A tyrosine on one helix of the target, a DNA-binding helix-turn-helix protein from Leptospira, lay where the CDR1 and CDR3 loops of this nanobody converged. The structures and binding effects described here were computed, and none was measured in an experiment.

Target sequence: MDLEQAHREALIDYIREFAGAKRGNQALLAKESGVPGSRISHLINNTGRPPGMDGLLTLAEAIIKLHKV

Starting nanobody: QVQLQESGGGLVQPGSSLRLSCAASGFFFEIYPMHWVRQAPGKGPEWVSIISPFGDETNYATSVKGRFSISRDNPSKTLYLQMNSLRPEDSAVYYCAREEPPRIDPDEDPDLVYRGQGTQVTVSS

Co-folded model of the target and the binder:
């Protein structure tokens, strides 16, 4: 498994974990990231065309921005 | 598999300093908020400190603020706690923990994952 694929899988897991943890997190993620909710739903449900690295990084950055210390 | 390994504890006198380390492996350390939590005998866990994924934001329990400093080195996947001016009430087993998922409300308790044995800090005269 090359390094890019390993990072890709880690990002997918991270995004799914956040989106599934609480009701409303998927909607917040869509709002903060600008990524359509339908695309986030497809990622969570493993349906449709998988997002590219740019999309995954956009979602992960949104989660980091939503986080509060 | 996710692993966290704490080290750096010891038996010291009041006023001493210690630096704790937490070596992380088996996960993408860099994207997770990380915490230090301590537990003294007969007491529940006490939250100590948090650091953001990029290390640019931190917060502390009031009991340690000004004396303890949390930091991280993402290339080496290592979390640190610098403890200065140690007091007997700081005696505890110290654990690092991964926050997952990252919380969005700081007034809510974070969901913390513990994977290490902890490191014992004992401060006595």
């Amino acid at each position: 498994m090359d390094l890019e694929q390993a990072h890709r899988e880690a990002l997918i897991d991270y995004i799914r974990e956040f989106a599934g943890a609480k009701r409303g997190n998927q909607a917040l993620l869509a709002k903060e990231s600008g990524v359509p909710g339908s695309r986030i739903s497809h990622l969570i449900n493993n349906t449709g065309r998988p997002p590219g690295m740019d999309g995954l990084l956009t979602l992960a950055e949104a989660i980091i921005k939503l986080h509060k210390v | 598999q996710v692993q966290l390994q704490e080290s750096g504890g010891g038996l010291v006198q009041p006023g001493s300093s210690l630096r704790l380390s937490c070596a992380a492996s088996g996960f993408f350390f860099e994207i997770y908020p990380m915490h230090w939590v301590r537990q003294a005998p007969g007491k529940g866990p006490e939250w100590v400190s948090i650091i953001s994924p990029f290390g640019d934001e931190t917060n502390y329990a009031t009991s340690v603020k000004g004396r303890f400093s949390i930091s991280r080195d993402n290339p080496s996947k290592t979390l640190y706690l610098q403890m200065n001016s140690l007091r007997p009430e700081d005696s505890a087993v110290y654990y690092c923990a991964r926050e997952e998922p990252p919380r969005i409300d700081p007034d809510e308790d974070p969901d913390l994952v513990y994977r290490g044995q902890g490191t014992q800090v004992t401060v006595s005269s």

Numbering runs sequentially along each chain, with no antibody scheme, and all swaps were in the binder. The tyrosine, target Tyr14, met binder Ile31, Tyr32 and Pro102. CDR2 lay against target Ile64 and Val69, while CDR3 reached from target Glu17 and Phe18 across to His67 and Lys68. Each step was compared with the incumbent, the best design so far, initially the starting nanobody.

In step 1, with glutamine in place of Tyr32 and serine in place of Pro106, predicted association was strongly disfavored. Tyr32 had rested on target Tyr14 and hydrogen-bonded to target Glu17, while Pro106 lay against target Lys68. Losing either ring may have cost packing, but the variant could not be placed reliably.

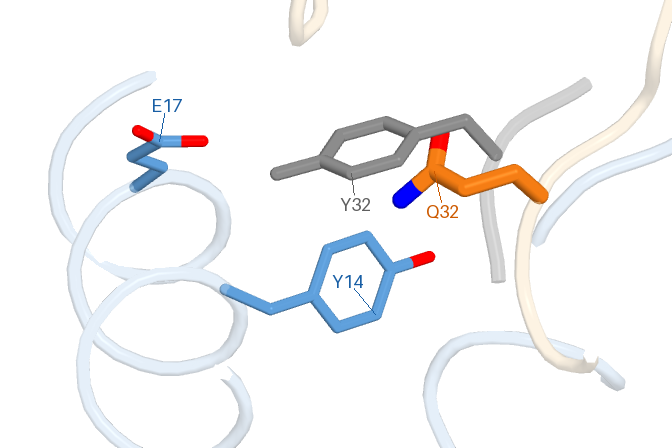
Glutamine (orange) in place of Tyr32 (gray), with target Tyr14 and Glu17 (blue). Here and below, any dashes link polar atoms that lie close in one sampled model; the text counts only contacts that most of the models share.

Scoring step 2, alanine in place of Tyr32 and aspartate in place of Glu57, suggested much poorer binding. Alanine lacks tyrosine's ring and hydroxyl, and aspartate might fall short of target Val69, which Glu57 had touched. The new contacts were uncertain.

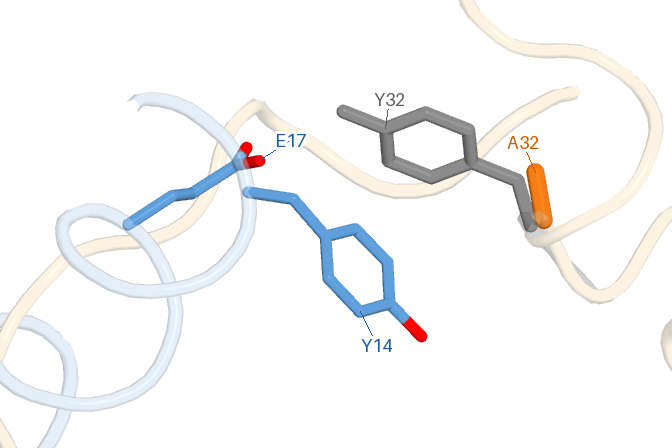
Alanine in place of Tyr32, overlaid on the incumbent's pose beside target Tyr14 and Glu17.

With phenylalanine in place of Tyr32 and proline in place of Ile104, step 3's modelled grip was far looser. No dependable pose emerged. Phenylalanine removed the hydroxyl that had reached target Glu17, but proline could also have distorted the loop where Ile104 covered target Phe18 and Leu66.

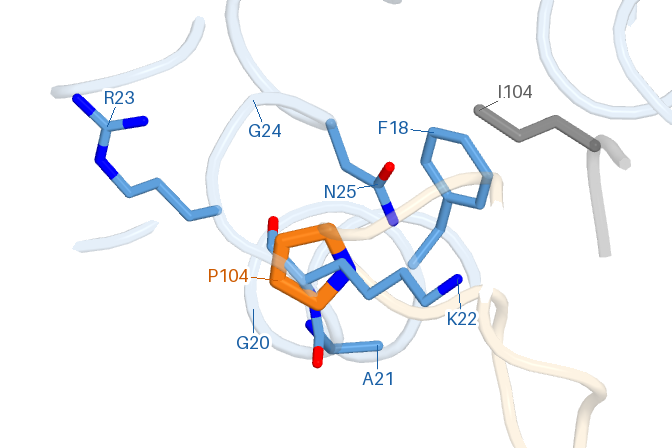
Proline in place of Ile104, overlaid on the incumbent's pose near target Phe18, Ala21 and Lys22.

For step 4, glycine in place of Ser52 and serine in place of Glu100, computed association was heavily disfavored. Ser52 had only grazed target Val69, and Glu100 had faced the like charge of target Glu17, so the old contacts did not explain the loss. Glycine may have loosened CDR2, though no reliable structure showed this.

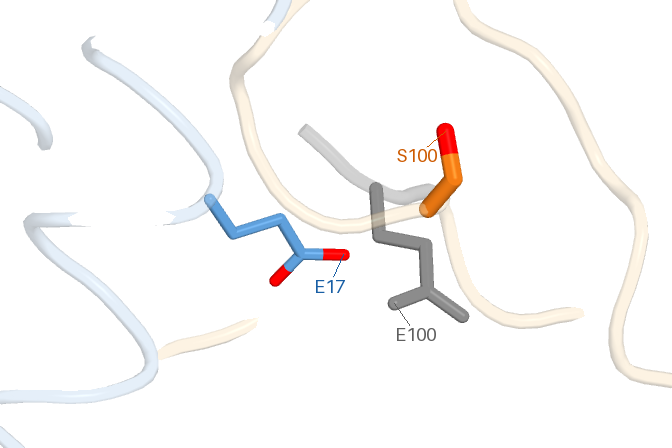
Serine in place of Glu100, overlaid on the incumbent's pose beside target Glu17.

Scoring methionine in place of Tyr32 and serine in place of Ile104, step 5, suggested far poorer binding. The pose was unresolved, but small, polar serine seemed a poor substitute against hydrophobic target Phe18 and Leu66, and methionine offered target Tyr14 no flat ring.

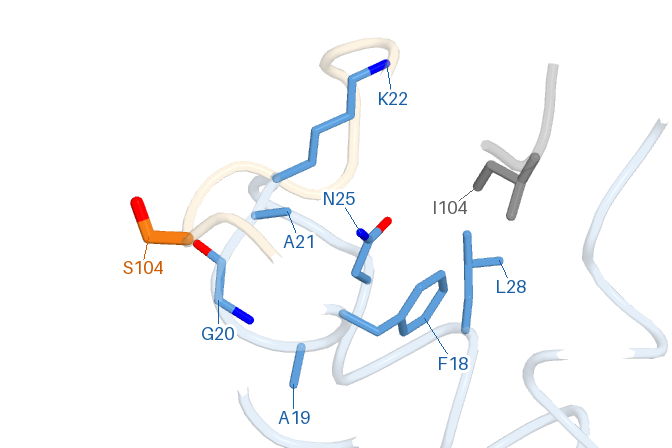
Serine in place of Ile104, overlaid on the incumbent's pose near target Phe18, Asn25 and Leu28.

Step 6 put asparagine in place of Thr58 and leucine in place of Asn59, and the predicted grip was much looser. Both original residues had merely brushed target Val69, and the variant had no trustworthy pose, so the contacts left this result unexplained.

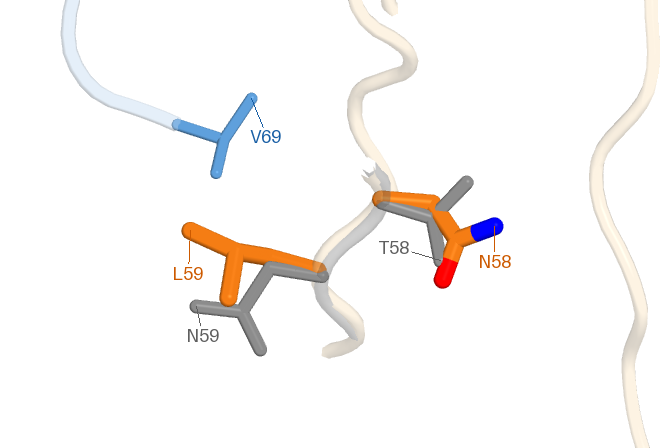
Asparagine in place of Thr58 and leucine in place of Asn59, overlaid on the incumbent's pose near target Val69.

With asparagine in place of Arg103 and methionine in place of Ile104, step 7's modelled association was strongly disfavored. Arg103 had hydrogen-bonded to the backbone of target Lys68 through both its backbone and its side chain. Asparagine has less reach, and flexible methionine may have fitted target Phe18 and Leu66 less well, although neither could be positioned with confidence.

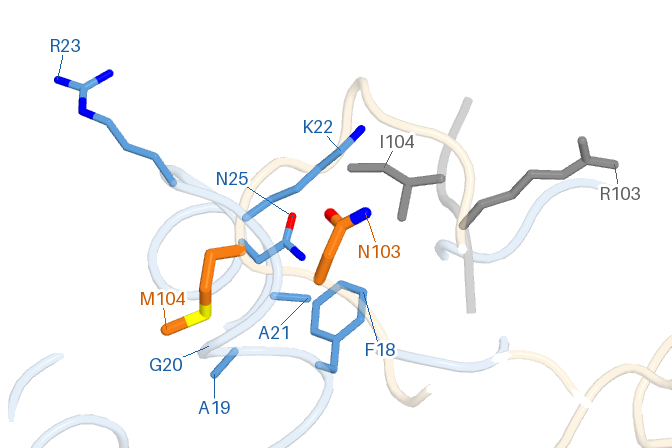
Asparagine in place of Arg103 and methionine in place of Ile104, overlaid on the incumbent's pose near target Phe18 and Lys22.

Scoring step 8, serine in place of Pro53 and histidine in place of Arg103, pointed to much poorer binding. The geometry was uncertain, but the swaps plausibly disturbed proline's packing on target Ile64 or arginine's bonds to target Lys68.

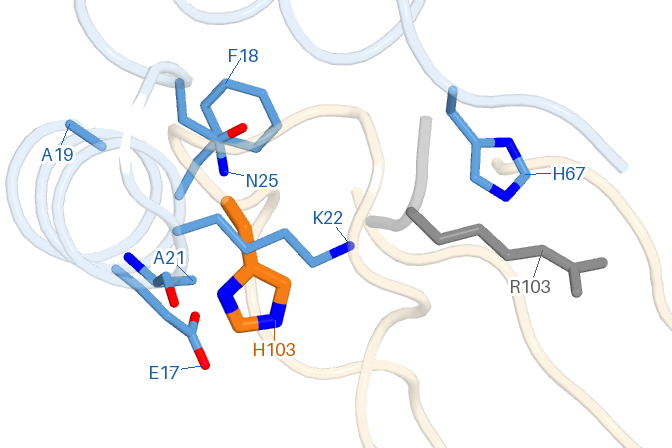
Histidine in place of Arg103, overlaid on the incumbent's pose near target Phe18, Lys22 and His67.

With leucine in place of Phe54 and serine in place of Glu100, step 9's predicted grip was far tighter. Leucine kept the hydrophobic contact with target Ile64, while serine only skimmed target Glu17, probably relieving repulsion between the acids. The same serine had been part of the loss in step 4, so its partner swap mattered and neither change could take sole credit. Both were carried forward in the new incumbent.

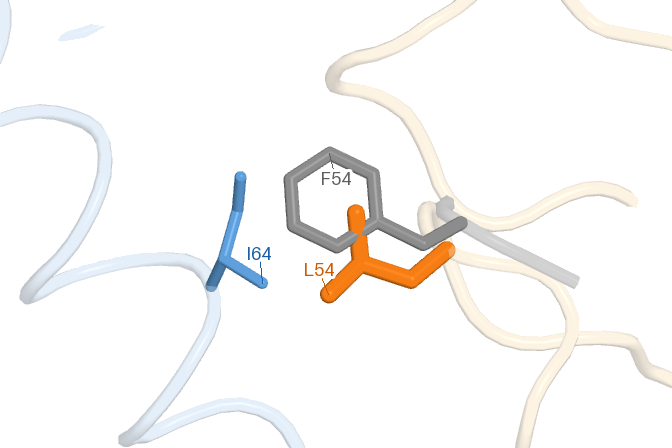
Leucine in place of Phe54, beside target Ile64.

Scoring leucine in place of Ile31 and alanine in place of Ser100, step 10, suggested far poorer binding. Leucine preserved the packing and backbone hydrogen bond with target Tyr14 but lost target Ile64, and alanine, like serine, hardly met target Glu17. Binder Arg103 gained a backbone hydrogen bond to target His67, while binder Glu99 lost its bond there and binder Pro102 left target Tyr14 and Ile63. Modest swaps had apparently shifted CDR3.

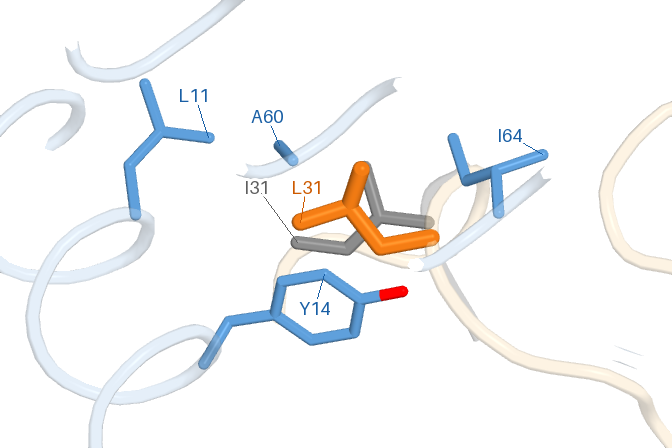
Leucine in place of Ile31, among target Leu11, Tyr14, Ala60 and Ile64.

For step 11, glutamate in place of Ile104 and tyrosine in place of Glu108, predicted association was strongly disfavored. No pose was convincing, but the pair put a charge where isoleucine had covered target Phe18 and Leu66 and removed the acid that formed a salt bridge with target Lys22. Either could have been costly.

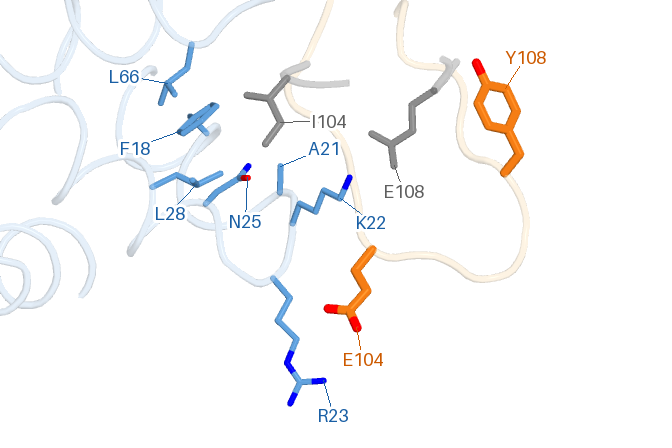
Glutamate in place of Ile104 and tyrosine in place of Glu108, overlaid on the incumbent's pose near target Phe18, Lys22 and Leu66.

Step 12 put aspartate in place of Glu99 and glycine in place of Pro102, and the modelled grip was much looser. The shorter acid lost the hydrogen bond to target His67. Glycine gave up proline's packing on target Tyr14, Ile63 and His67 for glancing contacts nearby. Binder Pro101 left target Ala21 for Tyr14 and His67, and binder Arg103 lost its backbone pairing with target Lys68, suggesting a rearranged loop.

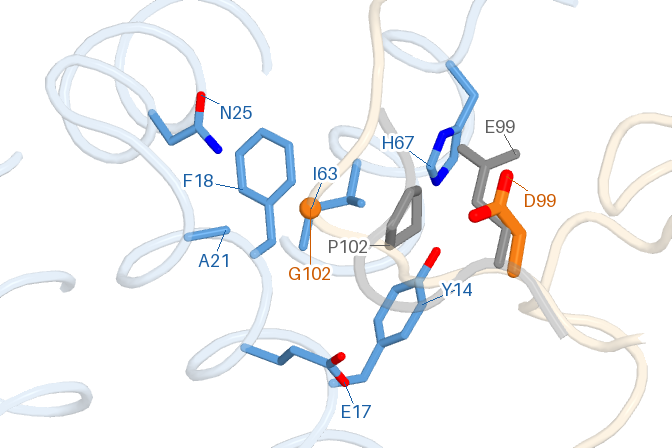
Aspartate in place of Glu99 and glycine in place of Pro102, near target Tyr14, Ile63 and His67.

With arginine in place of Phe28 and leucine in place of Tyr32, step 13's computed association was heavily disfavored. Phe28 had covered target Ala10 and Leu11, a nonpolar patch unlikely to welcome a charge, and leucine removed the ring against target Tyr14. Where the new side chains settled was unclear.

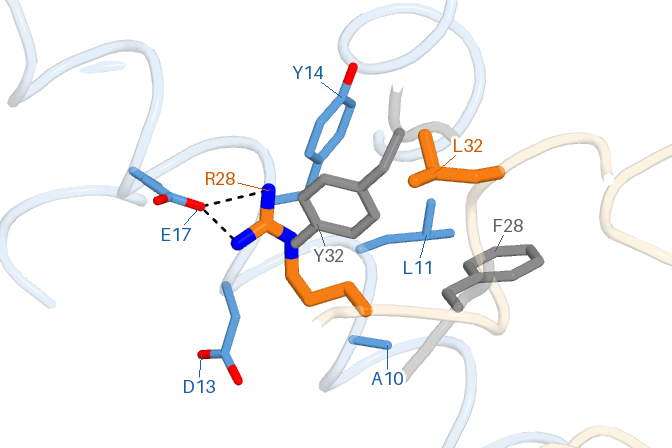
Arginine in place of Phe28 and leucine in place of Tyr32, near target Ala10, Leu11 and Tyr14.

Scoring step 14, glutamate in place of Ser100 and aspartate in place of Pro101, suggested much poorer binding. The swaps set adjacent acids near target Glu17 and removed a proline that had rested on target Glu17 and Ala21. Repulsion was a reasonable inference, though there was no firm pose to confirm it.

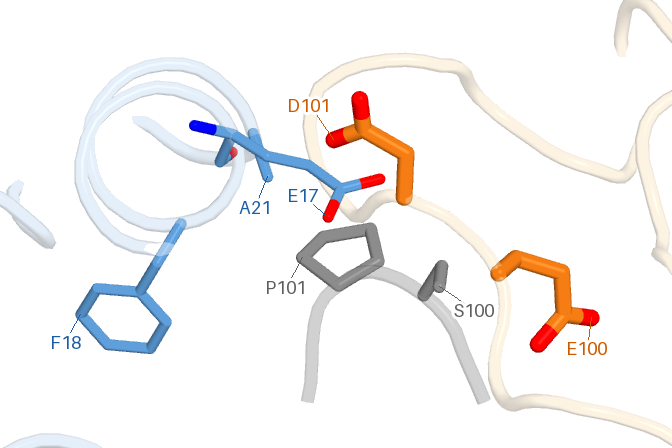
Glutamate in place of Ser100 and aspartate in place of Pro101, overlaid on the incumbent's pose near target Glu17, Phe18 and Ala21.

With leucine in place of Ile31 and isoleucine in place of Tyr32, step 15's predicted grip was far looser. Both original residues had pressed against target Tyr14, with Ile31 also reaching target Ile64. The replacements were hydrophobic too, so shape probably mattered, but their contacts could not be established.

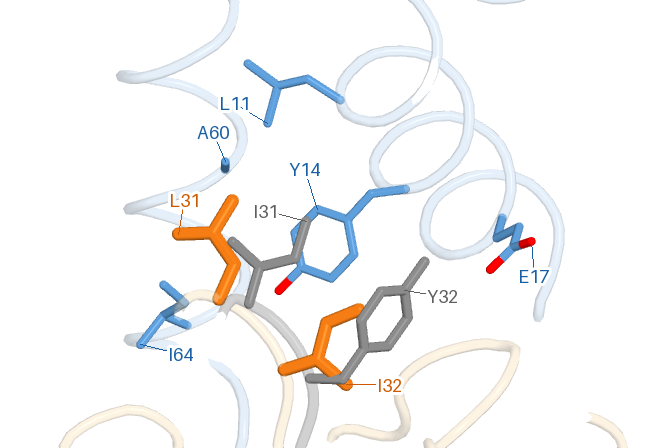
Leucine in place of Ile31 and isoleucine in place of Tyr32, near target Tyr14, Glu17 and Ile64.

For step 16, isoleucine in place of Phe28 and asparagine in place of Asp105, predicted association was favored over the incumbent. Isoleucine held target Ala10 and Leu11 and also reached target His7, which Phe28 had contacted at the start but not in the incumbent. Asparagine, like aspartate, only brushed target Lys22. Better packing may have helped, as might the removal of a negative charge. Both swaps were kept.

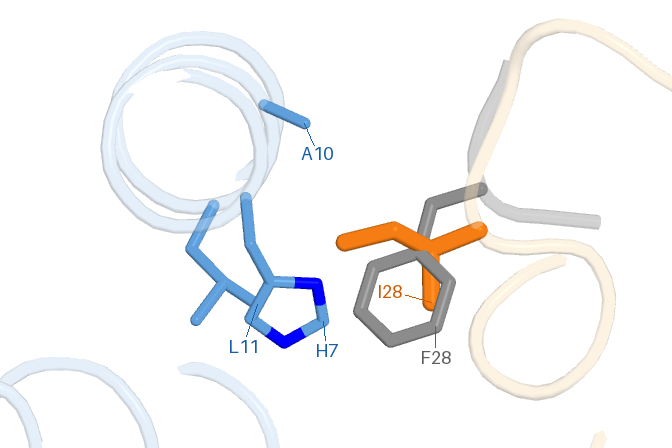
Isoleucine in place of Phe28, beside target His7, Ala10 and Leu11.

Scoring leucine in place of Ile31 and tyrosine in place of Pro101, step 17, suggested far poorer binding. This time leucine kept isoleucine's contacts, whereas tyrosine held target Ala21 but lost Glu17 and Phe18. Binder Pro102 picked up those residues and left target His67, which binder Pro53 now touched. The hydrogen bonds from binder Glu99 and Arg103 to target His67 and Lys68 disappeared, consistent with a bulky residue displacing CDR3.

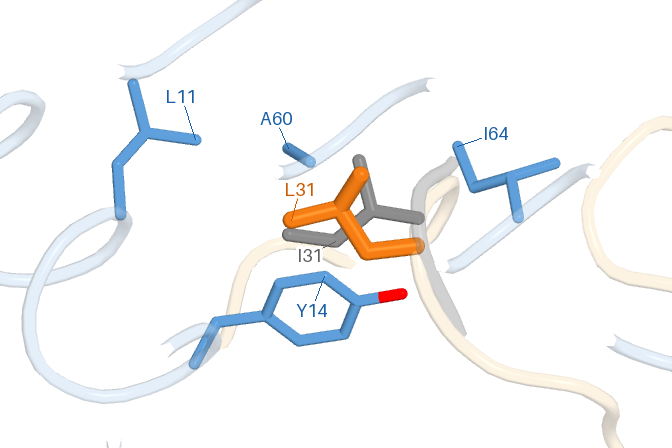
Leucine in place of Ile31, with target Leu11, Tyr14, Ala60 and Ile64.

Step 18 put arginine in place of Ile31 and isoleucine in place of Tyr32, and the modelled grip was much looser. The pose was unreliable, but a long, charged side chain probably suited the space by target Tyr14 and Ile64 poorly, and the binder's neighboring aromatic ring was gone as well.

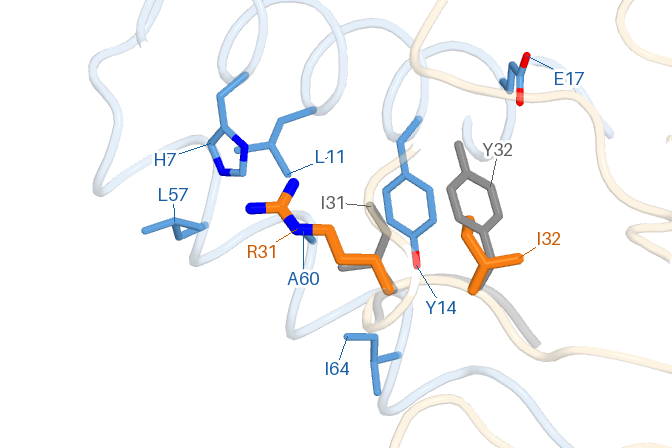
Arginine in place of Ile31 and isoleucine in place of Tyr32, overlaid on the incumbent's pose near target Leu11, Tyr14 and Ile64.

The best design overall came from step 16. It carried Ile28, Leu54, Ser100 and Asn105, had a confidently modelled interface, and was predicted to bind far better than the start.

Final nanobody: QVQLQESGGGLVQPGSSLRLSCAASGFIFEIYPMHWVRQAPGKGPEWVSIISPLGDETNYATSVKGRFSISRDNPSKTLYLQMNSLRPEDSAVYYCARESPPRINPDEDPDLVYRGQGTQVTVSS

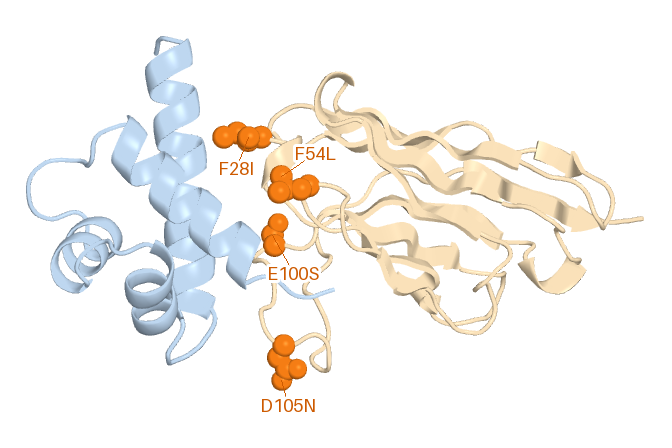
The whole final complex, with the target pale blue, the binder pale orange and side chains that differ from the start as orange spheres.

Against this target, the predictions favored aliphatic binder side chains on the nonpolar patches: Ile28 on target Ala10 and Leu11, Ile31 on target Tyr14 and Ile64, Leu54 on target Ile64, and Ile104 on target Phe18 and Leu66. They also favored keeping binder Tyr32 against target Tyr14, with a small, neutral serine at binder position 100 followed by rigid Pro101 and Pro102. The preferred polar links joined binder Glu99 to target His67, the backbone of binder Arg103 to that of target Lys68, and binder Glu108 to target Lys22.

The predictions argued against acids beside target Glu17, charges on the hydrophobic patches, and replacing binder Tyr32 or those adjacent prolines. Because swaps always came in pairs, each preference for a single position remained an inference.